# Designing a minibinder for a Pirellulaceae histidine kinase

The target is a histidine kinase from Pirellulaceae, possibly a single domain of it.

Target sequence: MSSDDESADGPDDGSVVVFLSGDLMFASRVRAAAESAGLEFQLAASLPDRGGIEFVIVDLSTRSGAVDGLMDRCHQVCPGARVVAYGPHVQVARLDQAKQAGIPLVMTRGQFDRALGTLFDR

Starting binder: RREYVERLTRIFLRELRQFRRSPAGRSPEGMRSFAEDGIFVFVSFKGLSREEALAVVEEALRRLAAE

This is the structural model for those sequences.
Amino acid sequence: MSSDDESADGPDDGSVVVFLSGDLMFASRVRAAAESAGLEFQLAASLPDRGGIEFVIVDLSTRSGAVDGLMDRCHQVCPGARVVAYGPHVQVARLDQAKQAGIPLVMTRGQFDRALGTLFDR
Amino acid sequence: RREYVERLTRIFLRELRQFRRSPAGRSPEGMRSFAEDGIFVFVSFKGLSREEALAVVEEALRRLAAE
């Protein structure tokens, strides 16, 4: 008799990092970090309608508009996902927009760059 | 239109030069992923058709090989 804790599709199975960005060089670095942590990587312009999303990362320099309504959609599509936005430290308005949109973790690009080596550690 | 496509080709070539200096850029798998991501960016963010994006990537790779 198997246990009743068997889940058909847990958030960690086939887990993916979604990167909302048009920055190709940084995308290659985020992909490397995600894959090193055993996560799939998906570069996208908007939040995909799929399962398995563990991280959503918004590059405010190329996709600042993606923060509009993002947390509501994440709560519907990937409620357990960690949501991060980052942007240039001089673009205070974009950083503030992301905070006002409810994104729990908003960083400068330098902070994100330093965090990338451990960001996907569980 | 041609001027825009050429500008994107030059930009991508500059990014290829930088990427090849990285550990990922020294592997065939890394180069393939970078080219595929480039096509995605050109279609999704730069207004190119898929055919145009392929042409940009292929031409930039051709120029890189000629250096």
């Amino acid at each position: 008799m198997s246990s009743d804790d068997e889940s058909a599709d847990g958030p960690d199975d086939g887990s993916v990092v979604v990167f909302l960005s048009g920055d190709l060089m940084f995308a290659s670095r985020v992909r490397a970090a995600a894959e090193s942590a055993g996560l799939e990587f998906q570069l996208a312009a908007s939040l995909p309608d799929r399962g398995g999303i563990e991280f959503v990362i918004v590059d405010l320099s190329t996709r600042s508009g993606a923060v509009d309504g993002l947390m509501d959609r994440c709560h519907q599509v990937c409620p357990g996902a960690r949501v991060v936005a980052y942007g240039p430290h001089v673009q205070v308005a974009r950083l503030d927009q992301a905070k006002q949109a409810g994104i729990p973790l908003v960083m400068t690009r330098g902070q994100f760059d330093r965090a990338l080596g451990t960001l996907f550690d569980r | 239109r041609r001027e825009y496509v050429e500008r994107l080709t030059r930009i991508f070539l500059r990014e290829l030069r930088q990427f090849r200096r990285s550990p990922a850029g020294r592997s065939p798998e890394g180069m393939r992923s970078f080219a595929e991501d480039g096509i995605f960016v050109f279609v999704s963010f730069k207004g190119l058709s898929r055919e145009e994006a392929l042409a940009v990537v292929e031409e930039a790779l051709r120029r890189l090989a000629a250096e």

All structures and binding effects described here are computed predictions, not measurements.

## The second helix and its neighbours

Q: Binder S33 grazes target R31, and binder G38 grazes target L24. Should I worry that S33N with G38A might wreck binding?

A: No, the pair is predicted to enhance it. Both new side chains rest against those same partners, probably improving the fit, though neither can be credited alone. This mutant becomes the working design.

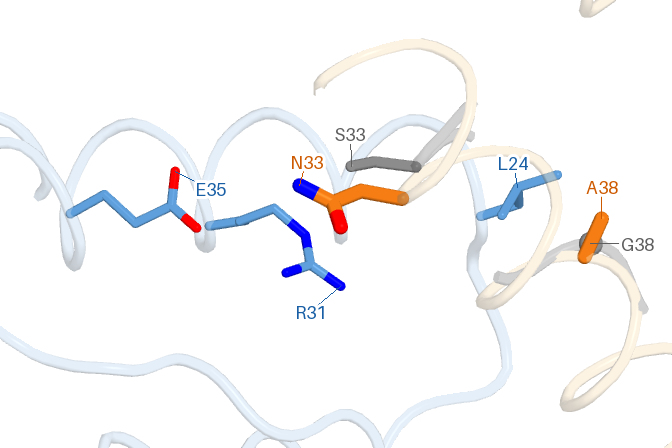
S33N and G38A near target L24, R31 and E35, with old side chains gray, new ones orange and target residues blue. These views use one predicted model apiece and draw its polar contacts as dashes; some don't hold up in repeat predictions, and the text doesn't count them.

Q: Binder Q18 touches target M25, A38 touches target L24, F40 covers target L43 to A45, and F45 meets target S21, G22 and R63. Does combining Q18W, A38I, F40I and F45H improve binding, or is it a liability?

A: It is a severe predicted liability. No reliable bound arrangement emerges, so contacts cannot identify the cause.

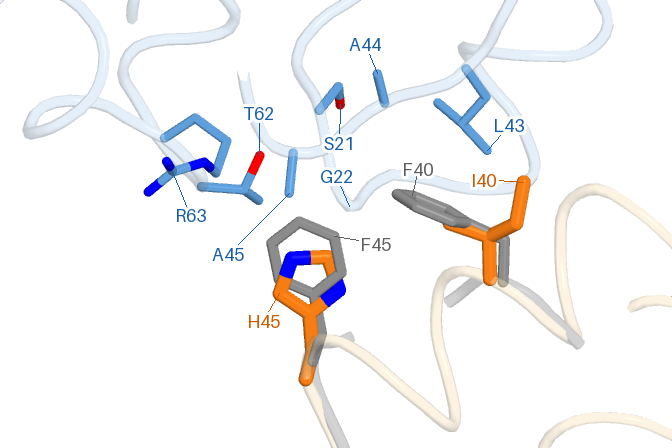
F45H and F40I overlaid on the earlier pose, near target G22, L43 and R63.

Q: Binder A38 sits against target L24. What does A38Q alone do to the interaction?

A: It loosens the modelled interaction drastically, leaving the binder's placement uncertain. Glutamine may be too long and polar to fit beside that leucine.

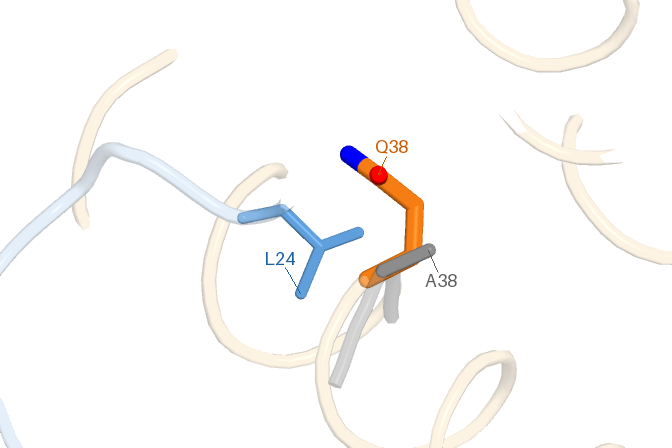
A38Q beside target L24.

Q: Binder D37 forms a salt bridge with target R31 and touches target L43. How does D37M compare with the working design?

A: It is predicted to perform far better, and the edit is kept. Methionine reaches target L24, A27, S28, R31, F41 and L43, while binder F45 gains target T62. In this background, flexible nonpolar packing seems to outweigh the lost charge pair.

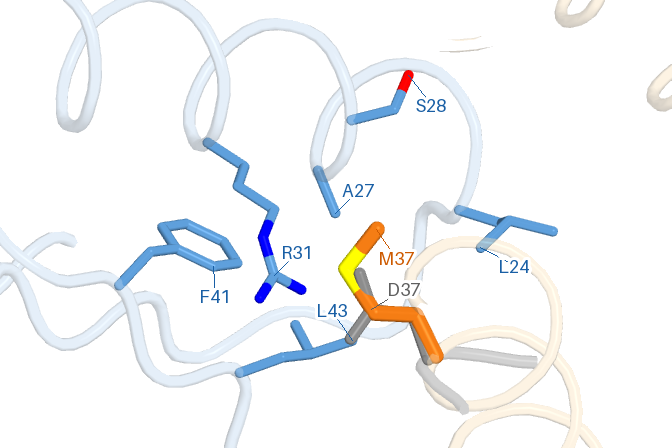
D37M among target L24, A27, S28, R31, F41 and L43.

## Contacts across both helices

Q: Binder F12 and A38 touch target L24, Q18 touches target M25, and F45 meets target S21, G22, T62 and R63. Could F12Y, Q18A, A38L and F45D together damage binding?

A: Yes, binding is predicted to worsen sharply, with no trustworthy pose. Crowding at binder position 38 and losing the ring at 45 are both plausible causes.

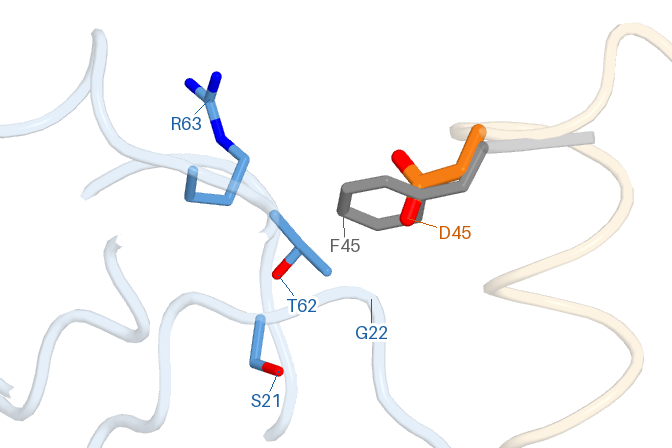
F45D overlaid on the earlier pose, near target S21, G22, T62 and R63.

Q: Binder F19 rests on target S28, and F45 spans the patch around target G22 and R63. Is F19Y with F45D an improvement or a liability?

A: A major liability, by prediction. Tyrosine keeps target S28, but aspartate retains only target G22, and binder M37 loses target A27. A short, charged side chain probably cannot replace the ring's broad surface.

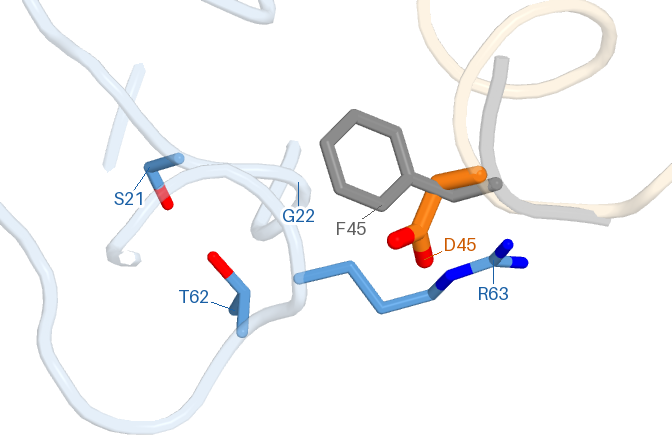
F45D beside target S21, G22, T62 and R63.

Q: Binder F12, F34 and A38 share target L24, F34 also meets target M25 and S28, and V41 touches target G22. What do F12Y, F34I, A38V and V41I do together?

A: They greatly weaken the predicted interaction, and no dependable complex appears. Even conservative edits change shape, which may matter in this tightly shared space.

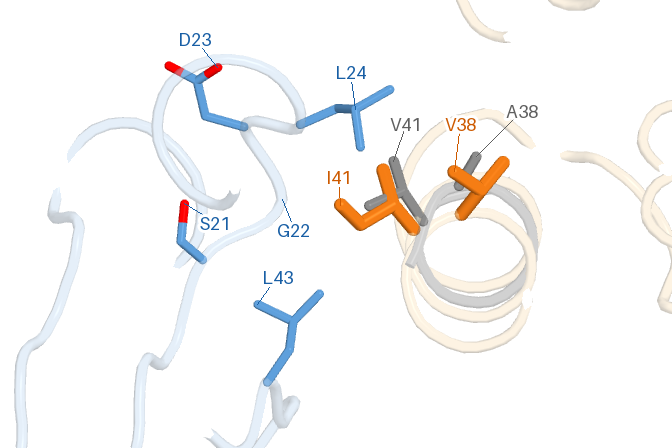
V41I and A38V near target G22, L24 and L43.

Q: Binder F19 contacts target S28, and binder N33 contacts target R31. How does F19L with N33E measure up to the working design?

A: It is expected to fall far short. Glutamate forms a salt bridge with target R31 but approaches the negative target E35. Leucine only brushes target M25 and S28, and binder Q18 loses M25. Repulsion and thinner packing may both contribute.

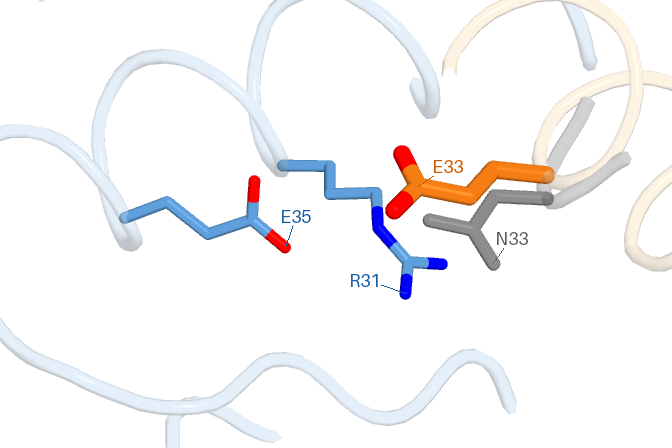
N33E beside target R31 and E35.

Q: Binder E15 lies against target M25, and binder V41 against target G22. Should E15F with V41F worry me?

A: Yes, predicted binding is much worse. Both rings keep those partners, and binder F41 adds target L24. However, binder A38, F40 and F45 lose target L24, A45 and T62 respectively, suggesting that added bulk displaces neighbours.

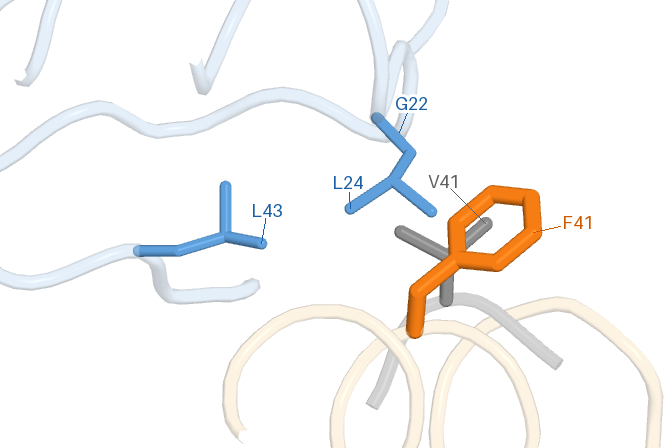
V41F near target G22, L24 and L43.

## The surface around target L43

Q: Binder R1 has no steady partner, N33 touches target R31, M37 lies between target L24, R31 and L43, and F40 covers target L43 to A45. Do R1Q, N33Q, M37Y and F40L help or hurt?

A: They hurt predicted binding badly. Tyrosine hydrogen-bonds to target R31 but loses target L24 and L43, leucine keeps only L43, and binder Q33 makes just glancing contact. The new bond apparently cannot offset the rearranged packing.

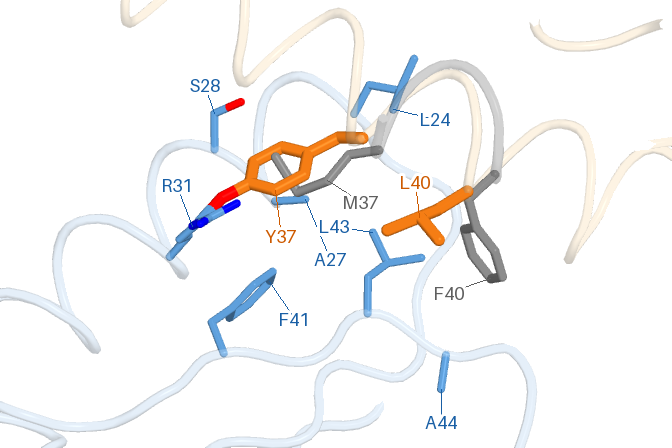
M37Y and F40L near target L24, R31 and L43.

Q: Binder M37 nestles between the target's helix and strand, while F45 covers the patch around target G22. What does M37W with F45R do to the interaction?

A: It loosens it greatly in the model, which finds no convincing pose. Tryptophan may be too bulky, and arginine may repel target R63.

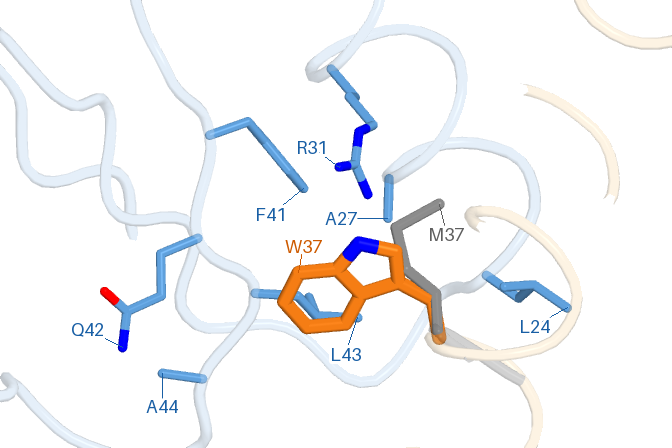
M37W overlaid on the earlier pose, near target L24, R31 and L43.

Q: Binder F40 lies along target L43, A44 and A45. How does F40N alone compare with the working design?

A: It is predicted to underperform by a wide margin. Asparagine scarcely reaches target L43, and binder F45 loses target T62, although binder V41 gains L43. This nonpolar strand surface probably suits a nonpolar partner.

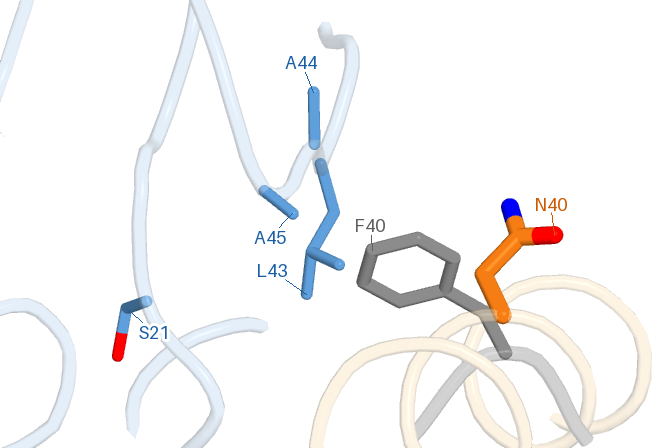
F40N beside target L43, A44 and A45.

Q: Binder E29 has no steady contact, N33 and M37 share target R31, and M37 and F40 share target L43. Might E29R, N33H, M37F and F40V spoil binding?

A: Yes, a large loss is predicted. Arginine pairs with target E35 but sits near the positive target R31, which histidine still touches. Phenylalanine misses target L24 and S28, and valine holds only target L43. Repulsion or poorer packing could be responsible.

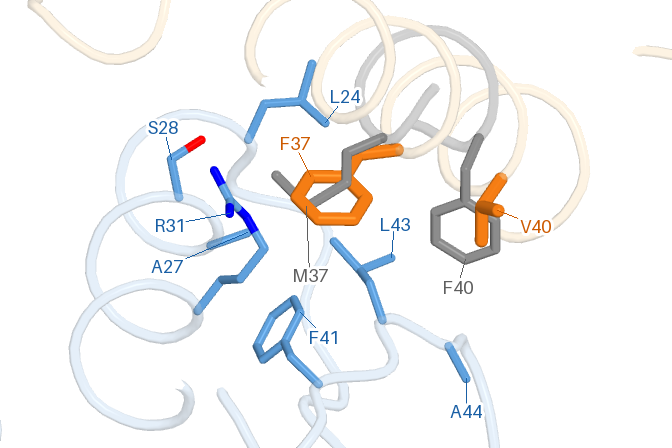
M37F and F40V near target L24, R31 and L43.

## The target loops at G22 and R63

Q: Binder F45 contacts target S21, G22, T62 and R63. Is F45L an improvement or a liability?

A: It is a predicted liability. Leucine touches only target A45 and R63, while binder M37 loses target R31 and binder V41 gains target L24. Being nonpolar seems insufficient here, so the flat ring probably matters.

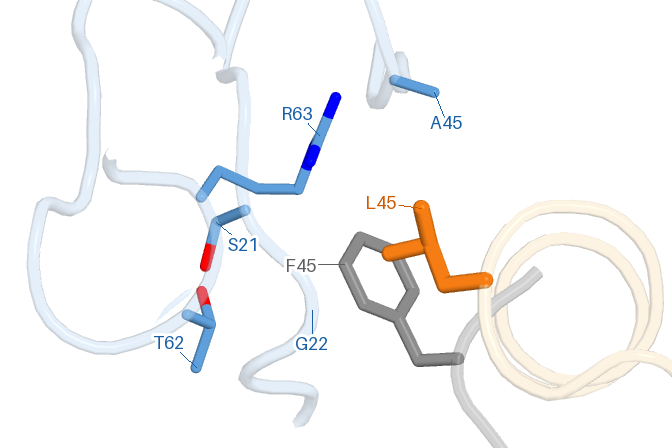
F45L among target S21, G22, A45, T62 and R63.

Q: Binder F34 covers target L24, M25 and S28, and binder F45 bridges the two target loops. What does F34N with F45N do?

A: It severely weakens the computed interaction, leaving no credible placement. Replacing both rings with small amides probably removes too much nonpolar surface.

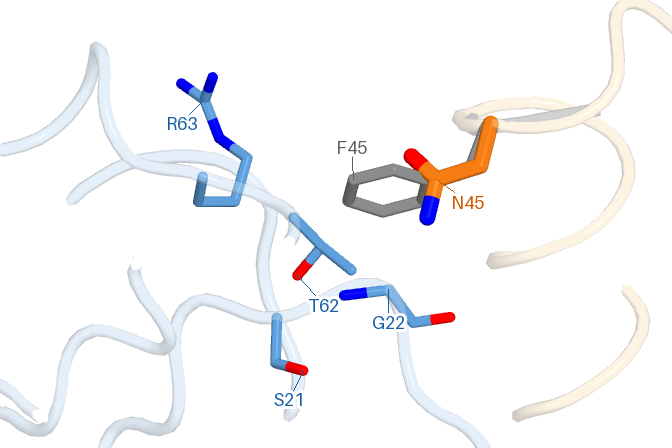
F45N overlaid on the earlier pose, near target S21, G22, T62 and R63.

Q: Binder N33 leans on target R31, and binder F45 on those same loops. How does N33D with F45E fare against the working design?

A: It is expected to do far worse. Aspartate forms a salt bridge with target R31, while glutamate hydrogen-bonds to target S64 and the R63 backbone but loses target S21. These bonds may not repay the cost of pulling charges out of water.

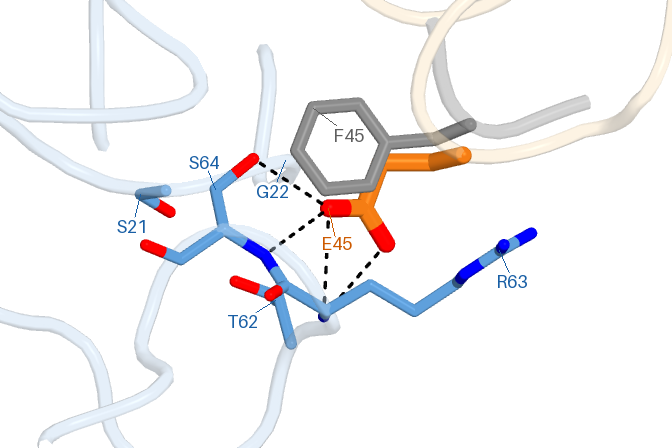
F45E near target S21, G22, R63 and S64.

## Facing the target's helix and strand

Q: Binder F12 touches target L24, E15 touches target M25, M37 reaches from target L24 to L43, and F40 covers target L43 to A45. Should I worry about combining F12M, E15D, M37D and F40V?

A: No, binding is predicted to improve, and this mutant becomes the working design. Binder M12 only grazes target L24, D15 keeps target M25, and D37 restores the salt bridge to target R31. Binder D37 and V40 touch target L43, while binder V41 gains target L24 and F45 loses target T62. The contacts do not explain the gain, particularly as it reverses the helpful D37M. An edit's value may depend on its neighbours.

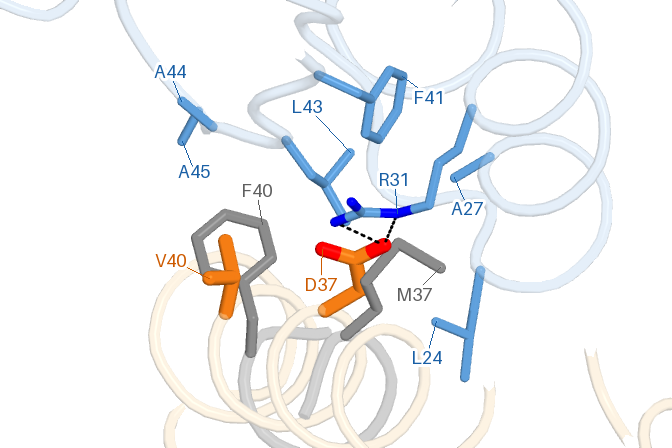
M37D and F40V near target L24, R31 and L43.

Q: Binder M12 grazes target L24, F19 meets target S28, D37 pairs with target R31, and V40 touches target L43. Do M12V, F19H, D37E and V40L help or hinder?

A: They are predicted to hinder binding greatly. Glutamate keeps the salt bridge and leucine adds target A44, but valine has no steady partner, histidine makes only faint contact, and binder F34 loses target S28. Looser packing on the target helix may be the cause.

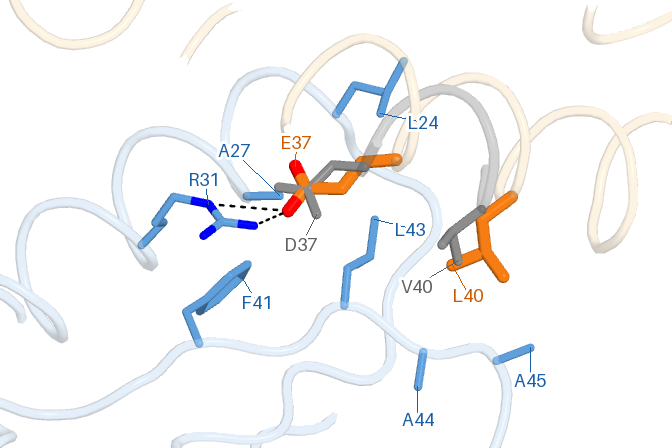
D37E and V40L near target R31, L43 and A44.

Q: Binder N33 rests on target R31, and binder S44 skims target A45. What does N33Y with S44I do to the interaction?

A: It loosens the predicted interaction greatly. Tyrosine keeps target R31, and isoleucine settles on target A45, which binder F45 trades for target T62. These modest shifts do not account for so large a loss.

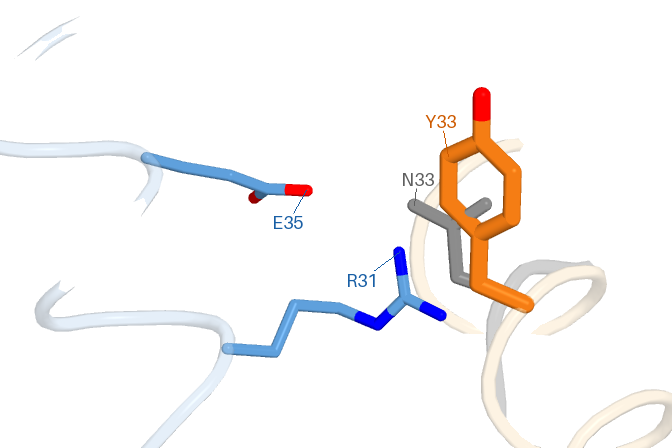
N33Y beside target R31 and E35.

## What this target wants

The best design is the mutant made with F12M, E15D, M37D and F40V, and it is predicted to bind far better than the start. Its net edits are F12M, E15D, S33N, G38A and F40V.

Final binder: RREYVERLTRIMLRDLRQFRRSPAGRSPEGMRNFAEDAIVVFVSFKGLSREEALAVVEEALRRLAAE

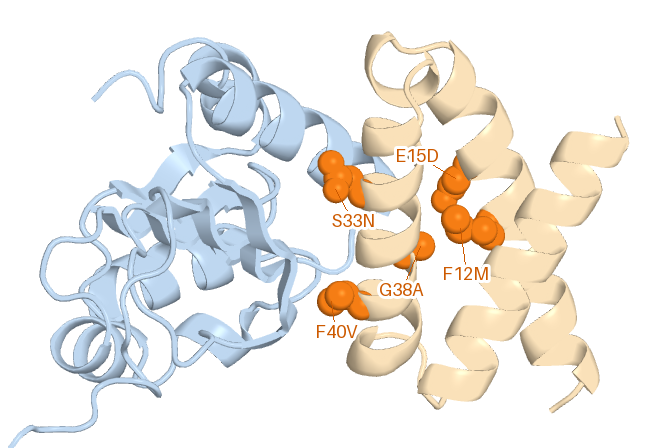
The final complex, with the target pale blue, the binder pale orange and side chains that differ from the start as orange spheres.

The predictions favor a largely nonpolar face on the binder's second helix: F34 over target L24 and M25, a small A38 against target L24, a compact V41 by target G22, and the F45 ring between the target loops. From the first helix, binder D15 and Q18 meet target M25, and F19 meets target S28.

Beside target R31, they favor a neutral asparagine at binder position 33. Position 37 can offer flexible methionine or salt-bridging aspartate, depending on the surrounding edits, and position 40 does best with a nonpolar side chain on target L43.

Single edits argue against glutamine at binder position 38, asparagine at 40 and leucine at 45. Combined edits caution, less directly, against bulk at 38 or 41, rings at 37, replacing F19 or F34, and trading the F45 ring for a charge.